Side-chain replacements in a minibinder against an AraC effector-binding domain-containing protein

The target was an AraC effector-binding domain-containing protein from Trichococcus.

Target sequence: MGRISDITLTNQPEQRIISIKTETTLKNMQAKIEDCREKILTYLSMLEELPAGPCFTIYYSFTKQNVEIEVGYPVAKMLPPQDDIRMSSIPAGKRVSCLHLGPYNEIPKLYQEMDQWLELHDFETNGISYETYYNGEGFTPQEYLTKIELPIQEADET

Starting minibinder: NRAGEKPPWLIPSLFSILRVDPEGMKRVVDALENGPEEETVEVLRDLFRKYGADFSESQLRQIAQ

Predicted starting complex, target first:
Amino acid sequence: MGRISDITLTNQPEQRIISIKTETTLKNMQAKIEDCREKILTYLSMLEELPAGPCFTIYYSFTKQNVEIEVGYPVAKMLPPQDDIRMSSIPAGKRVSCLHLGPYNEIPKLYQEMDQWLELHDFETNGISYETYYNGEGFTPQEYLTKIELPIQEADET
Amino acid sequence: NRAGEKPPWLIPSLFSILRVDPEGMKRVVDALENGPEEETVEVLRDLFRKYGADFSESQLRQIAQ
Repeated sequence: MGRISDITLTNQPEQRIISIKTETTLKNMQAKIEDCREKILTYLSMLEELPAGPCFTIYYSFTKQNVEIEVGYPVAKMLPPQDDIRMSSIPAGKRVSCLHLGPYNEIPKLYQEMDQWLELHDFETNGISYETYYNGEGFTPQEYLTKIELPIQEADET
Repeated sequence: NRAGEKPPWLIPSLFSILRVDPEGMKRVVDALENGPEEETVEVLRDLFRKYGADFSESQLRQIAQ
């Protein structure tokens, strides 16, 4: 399956989130993401709150074997922080966006298509990517719906 | 030009494969922990190509270093 939408430029408002920003390794990343997600959902449940949208992971950077990520959920209102759970935001701005339907191992091809799209349109990026997971547990890999968003800036003119 | 620069999405691309390929994960982790850089680059190249992605040697070295 793979890419199921056009690669499009969107302009998004600032998005309030509740999240954990942390460092991990490739080996430990899946467990860390699940741990962060479970901590946040447990905390929201304790507050009698619901997430305002699906889970996301933000990939910030890597150095050698350490990867800086942020795992979280959109929320509709300000909530108190607890331990490593914080209130934050995804900043307003332009993003290149595309939807993916299918197994995660097909996602690298989409990243390459989006990178080619960015080069063709002469956009610059800061290296950050947002992955939003609309489903998961209870679905087959062929049914995984994922959105990939890449924040961008136009290349300097002159 | 930007053709030779590190792609900013190499890590999420790699993890997207590794989360569904346990044998690939074992090979990559072993190469990163124990292998020389050249061996690690080859393991990464083979893994990406298995799933239809093709990164340059300079791009792959950014992980392997």

All structures and binding effects described here were computed predictions, and experiments might show something different.

The first variant combined F15Y and S16D in the binder's first helix. F15 had rested against target M29, Q30 and I33, while S16 had touched target Y104 and I107 and shared a backbone hydrogen bond with N105. The variant ranked far worse than the starting design, which remained the incumbent, the best design so far. It could not be placed reliably on the target. One possible cause was the cost of burying a charged aspartate beside largely nonpolar side chains, although neither replacement was tested alone.

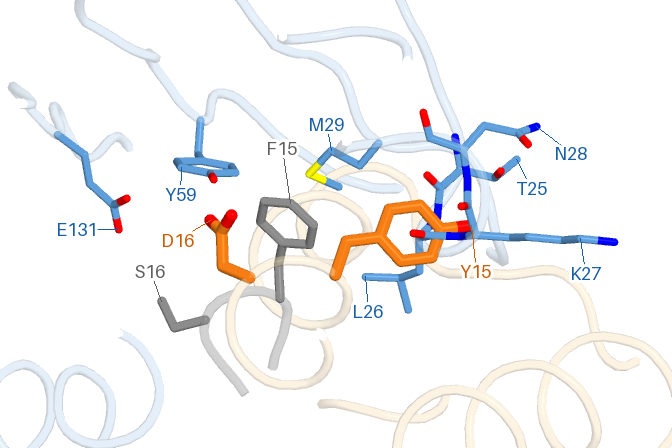
F15Y and S16D, laid onto the earlier design's pose near target M29, Y59 and E131, with old side chains gray, new ones orange and target residues blue. In every panel, a dashed line is a polar contact in that particular model; the discussion ignores those that don't recur across predictions.

R2M replaced a loop arginine that had only grazed target L118, E119 and D122 to E124. Predicted affinity was essentially unchanged, and the incumbent stayed. The methionine found no lasting partner, and binder V20 lost contact with target Y104. The arginine had probably contributed little.

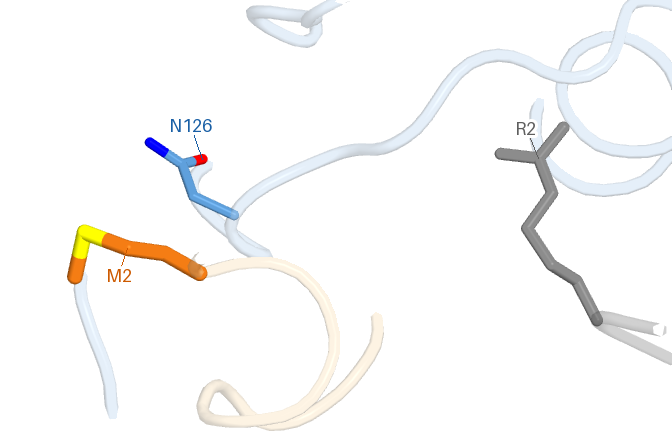
R2M near target N126, with the old binder laid onto the new pose.

I11W enlarged a first-helix residue that had lain against target F62 and V67. This variant ranked about level with the incumbent and was not kept. The tryptophan met target F62, T63 and K64, and binder P12, F15 and R19 gained contacts, but S16 lost its backbone hydrogen bond to target N105. The site appeared to accommodate a larger hydrophobic group without rewarding it.

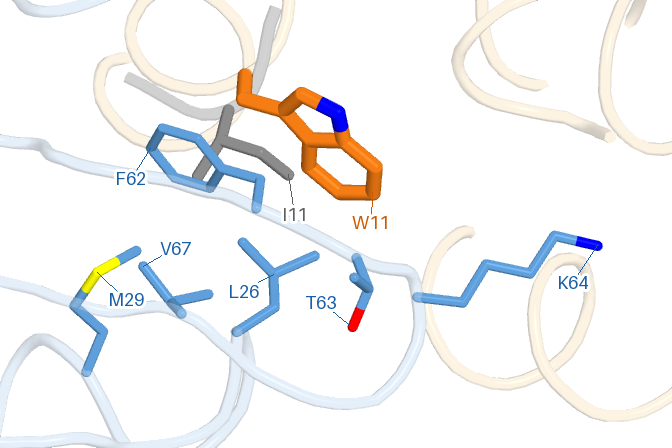
I11W among target F62, T63, K64 and V67.

R2T and P12F changed the loosely held loop arginine and a first-helix proline that had sat against target Y59 and Y111. Predicted affinity fell. The threonine made no stable contact, while the phenylalanine kept target Y59 but exchanged Y111 for S61 and S129, and neighboring contacts shifted. Since position 2 had tolerated methionine, a poor fit of the larger ring at position 12 seemed the likelier cause.

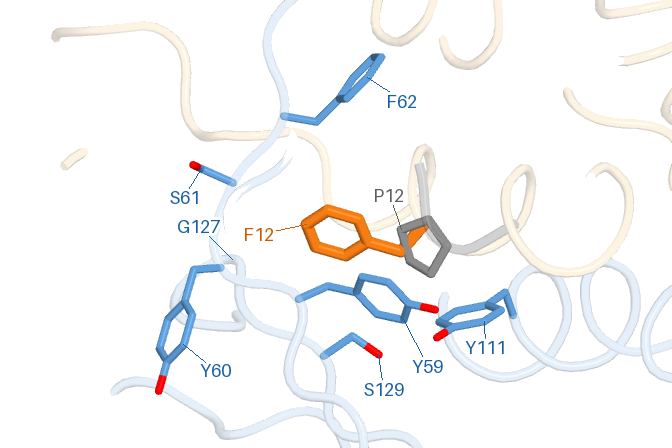
P12F beside target Y59, S61, Y111 and S129.

The next variant paired I11R with R19V in the first helix. I11 had contacted target F62 and V67, and R19 had hydrogen-bonded to target Q30 while leaning on Y104. It was expected to be a far weaker binder, and no dependable bound arrangement emerged. Placing a charge in a hydrophobic site and shortening the side chain at position 19 could each have contributed.

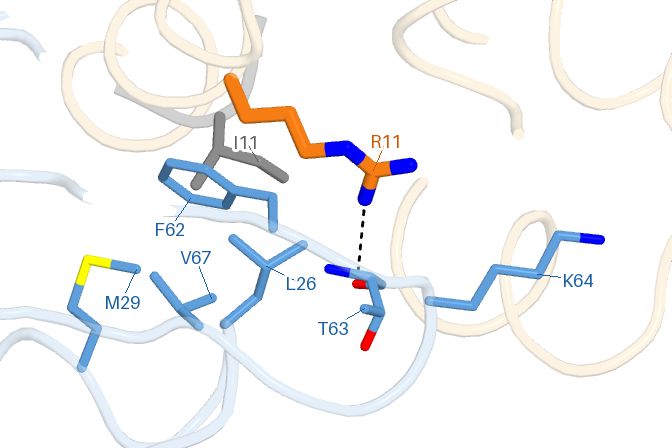
I11R near target L26, F62 and V67.

F15I put a branched aliphatic side chain where the ring had met target M29, Q30 and I33. The ranking hardly moved, so the starting design was retained. The isoleucine touched target L26, M29 and Y59, while binder S16 lost its backbone bond to target N105 and binder F55 left target Q112. An aromatic ring was apparently not essential at position 15.

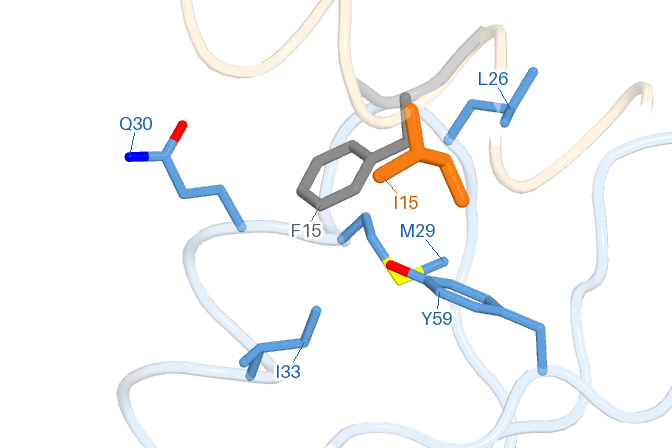
F15I among target L26, M29, Q30, I33 and Y59.

R19F and Q62W replaced the arginine that had engaged target Q30 and Y104 and a fourth-helix glutamine that had brushed target F62. Predicted affinity was lower. The phenylalanine lay against both of the arginine's partners but could not donate its hydrogen bond, and the tryptophan remained marginal. Losing a flexible, charged side chain at position 19 may have mattered, though a cost from the tryptophan could not be excluded.

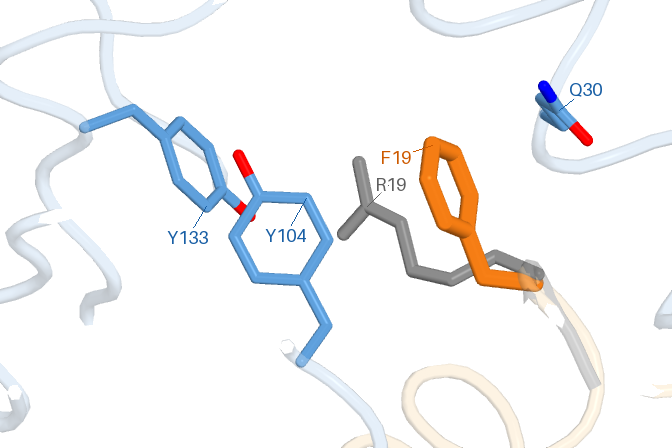
R19F beside target Q30, Y104 and Y133.

A53K lengthened a loop residue that had only just reached target P108 and Q112. Predicted affinity fell sharply. The lysine pressed against target P108 and K109; elsewhere, binder K6 and P8 gained contacts, while W9 lost target T125, S129 and L150. The added bulk may have shifted the binder, and a positive charge beside target K109 may have added repulsion.

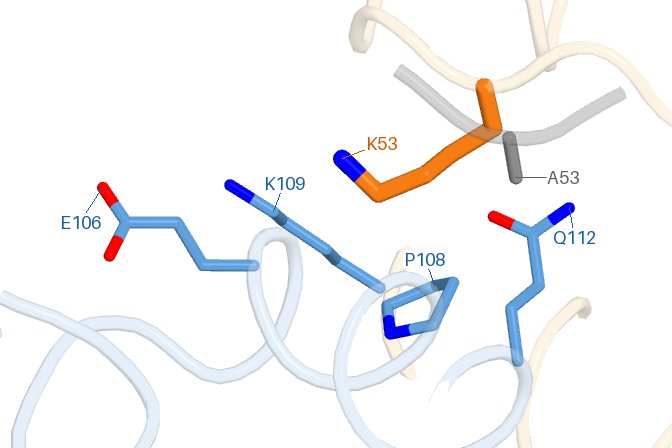
A53K near target P108, K109 and Q112.

S13A and F15Y were then combined in the first helix, where S13 had touched target P108 and F15 had touched target M29, Q30 and I33. This variant ranked better and became the incumbent, carrying both replacements forward. The alanine reached target Y111 as well as P108, and the tyrosine stayed against target M29 and Q30 while hydrogen-bonding to the Q30 backbone. Binder A53 settled onto target P108 and binder Q59 gained a hydrogen bond to target D115, although binder S16 and R19 lost theirs to target N105 and Q30.

Alanine favors helices and plausibly suited this nonpolar patch, while tyrosine offered a polar link without giving up the ring. The credit could not be divided between them. Because F15Y was accommodated here, however, S16D became the likelier source of the first variant's decline.

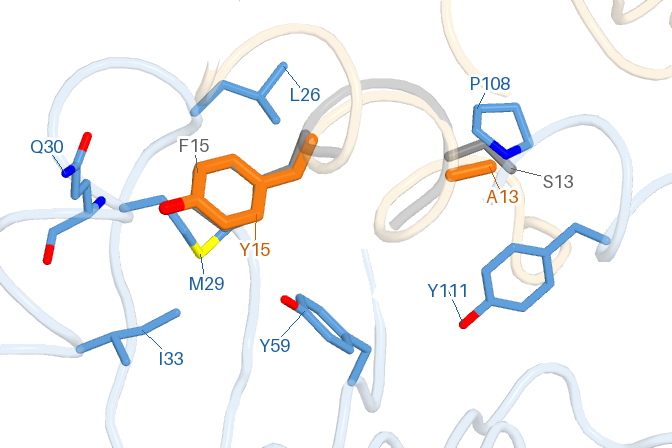
S13A and F15Y with target M29, Q30, P108 and Y111.

On this background, N1K altered a terminal residue with no regular partner, and F55V shortened a loop residue that had covered target P108 and Q112. The result was expected to be a weaker binder. The lysine remained free and the valine scarcely reached target Q112. Despite some gains elsewhere, binder W9 lost target L150 and binder Q59 lost its bond to target D115. Removal of the ring's broad packing surface was the more plausible explanation.

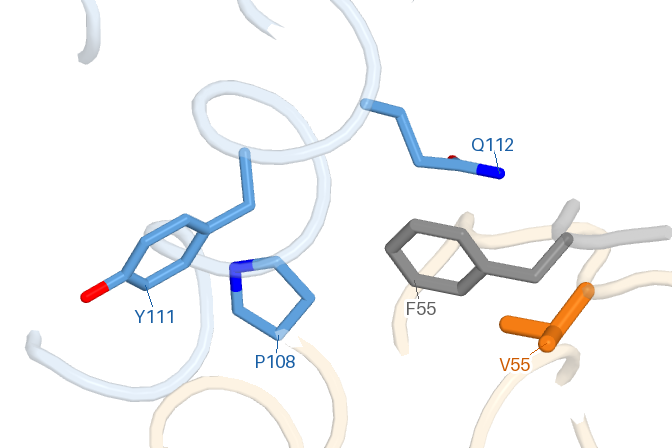
F55V beside target P108, Y111 and Q112.

A53L and D54N lay in the same loop, where A53 had rested on target P108 and the D54 backbone had hydrogen-bonded to target Q112. Predicted affinity was far lower. The asparagine preserved that bond and the leucine spread over target P108, K109 and Q112, but binder W9, F48 and Q59 lost their respective contacts with target L150, P108 and D115. Together with A53K, this suggested that position 53 had little room for bulk, charged or not, although removing the aspartate's charge might also have hurt.

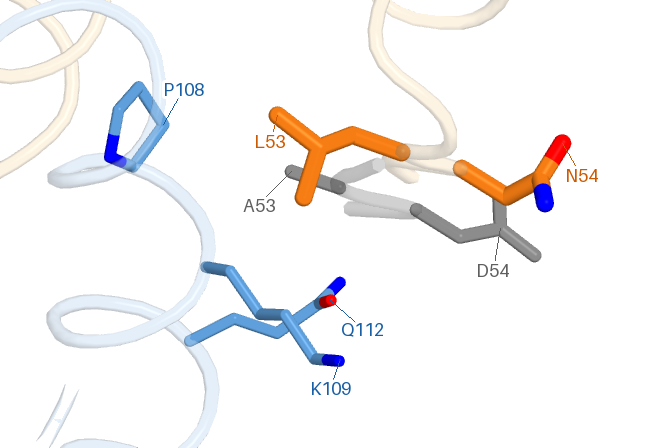
A53L and D54N near target P108, K109 and Q112.

A3E introduced a negative charge at a loop position with no persistent target contact. Predicted affinity stayed about the same, and the replacement was not adopted. The glutamate also found no partner, consistent with a position outside the interface.

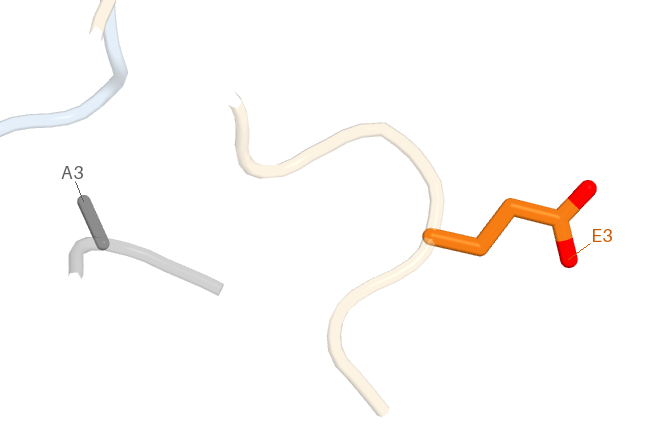
A3E, with the old binder laid onto the new pose and no target residue close enough to be drawn.

F55Y was combined with Q59K in the fourth helix. F55 had lain on target P108 and Q112, and Q59 had hydrogen-bonded to target D115. The pair ranked worse. The tyrosine hydrogen-bonded to the target backbone at P108 and Q112 but no longer packed against P108, and the lysine formed a salt bridge with target D115. These contacts did not readily explain the decline, though the new bonds may not have repaid the cost of stripping water from the polar groups.

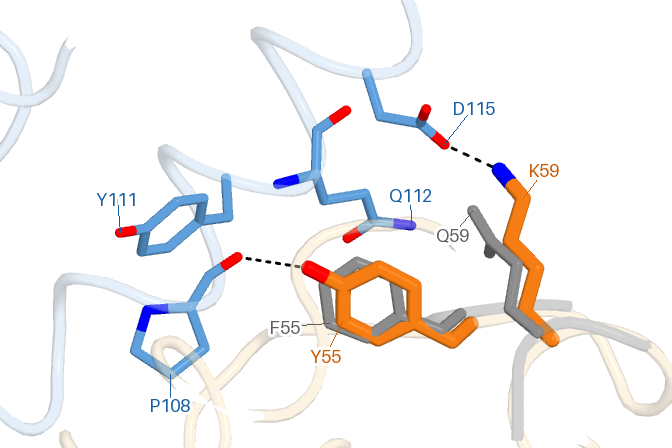
F55Y and Q59K with target P108, Q112 and D115.

R19F was next paired with V29E in the second helix. In this incumbent, R19 had leaned on target Y104, and V29 had skimmed target K27. Predicted affinity fell. The phenylalanine contacted target Q30 and Y104, and the glutamate lay against target K27 without a salt bridge. Both variants containing R19F had now lost ground, hinting at a preference for arginine, although the replacement was never isolated. The hydrogen bond to target Q30 could not explain both results, since this incumbent already lacked it.

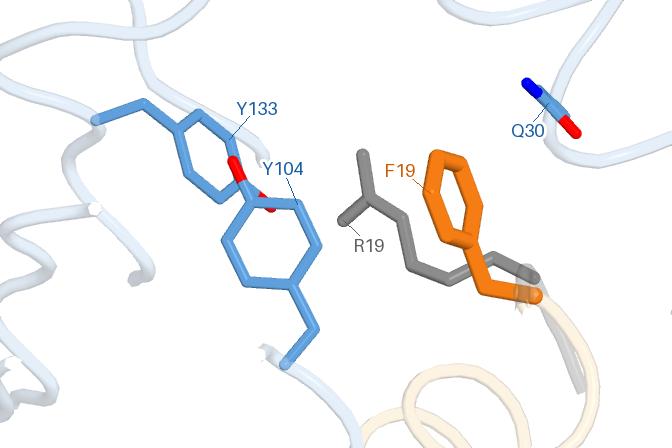
R19F near target Q30, Y104 and Y133.

E33L replaced a second-helix glutamate that had made only glancing contact with target Q65. The variant ranked worse. The leucine packed against that glutamine, and binder S16 gained a hydrogen bond to the backbone of target Y104, so the contacts left the result unexplained.

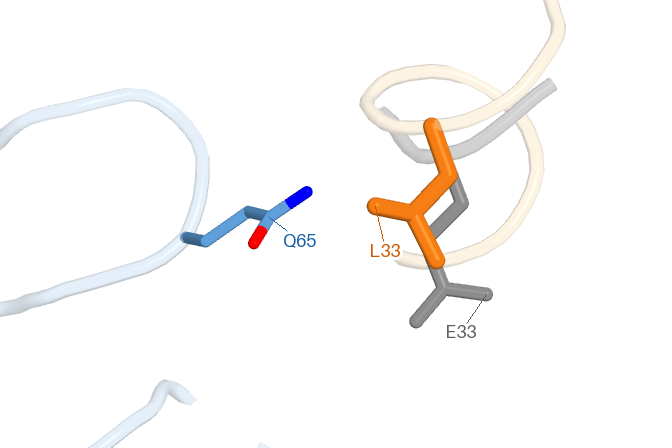
E33L beside target Q65.

Q59R changed only the glutamine that had hydrogen-bonded to target D115. Predicted affinity rose, and this variant became the incumbent. The arginine formed a salt bridge with the same aspartate. Binder L10 gained target F62 and binder I11 gained target L26 and Y59, while binder A13 and L32 lost target P108 and Q65, respectively. Pairing a guanidinium group with a carboxylate probably helped. Lysine had also formed a salt bridge here, so that earlier decline could have reflected either the accompanying F55Y or a less suitable geometry for lysine.

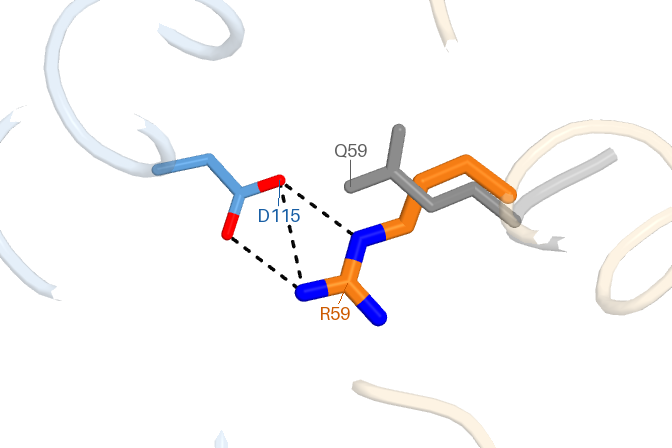
Q59R beside target D115.

A13Y placed a large ring where the alanine had touched target Y111. The variant was expected to be a far weaker binder, and its position on the target could not be modelled with confidence. Since both serine and alanine had fitted there, crowding between the helix and the target was a reasonable inference.

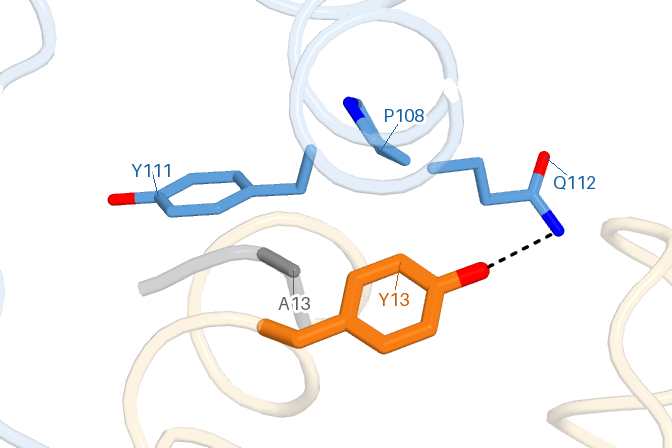
A13Y near target P108, Y111 and Q112.

The best design overall carried S13A, F15Y and Q59R. It ranked far better than the starting design, and its interface was predicted with confidence.

Final minibinder: NRAGEKPPWLIPALYSILRVDPEGMKRVVDALENGPEEETVEVLRDLFRKYGADFSESRLRQIAQ

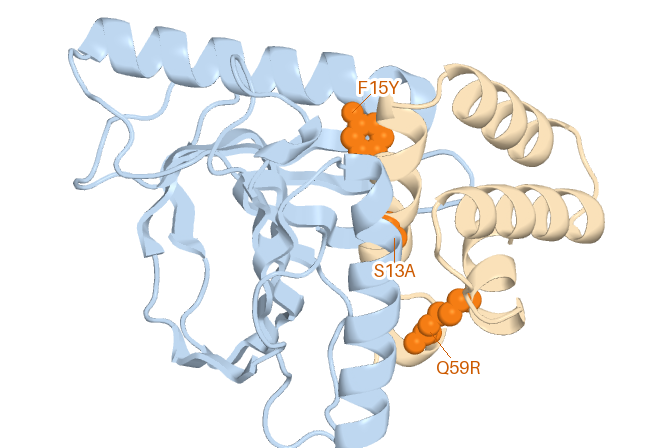
The final complex, with the target pale blue, the binder pale orange and the side chains introduced by S13A, F15Y and Q59R as orange spheres.

Taken together, the predictions favored an interface carried by a largely hydrophobic first helix. Binder W9, which was never varied, lay against target Y111, D115, G127 and L150. Position 11 accepted isoleucine or tryptophan beside target F62, and proline appeared to suit position 12 against target Y59 and Y111. A small alanine at position 13 was favored together with a tyrosine at position 15 that could reach the backbone of target Q30. Serine at position 16 and arginine at position 19 were retained beside target Y104. Beyond that helix, the predictions favored alanine at position 53 and phenylalanine at position 55 against target P108, and arginine at position 59 opposite target D115.

The predictions disfavored tyrosine at binder position 13, lysine at 53 and leucine at 33. On the less certain evidence of paired replacements, they also argued against charge at 11 or 16, phenylalanine at 12 or 19, leucine at 53, and valine or tyrosine at 55. Single replacements at positions 2 and 3 made little difference to predicted affinity.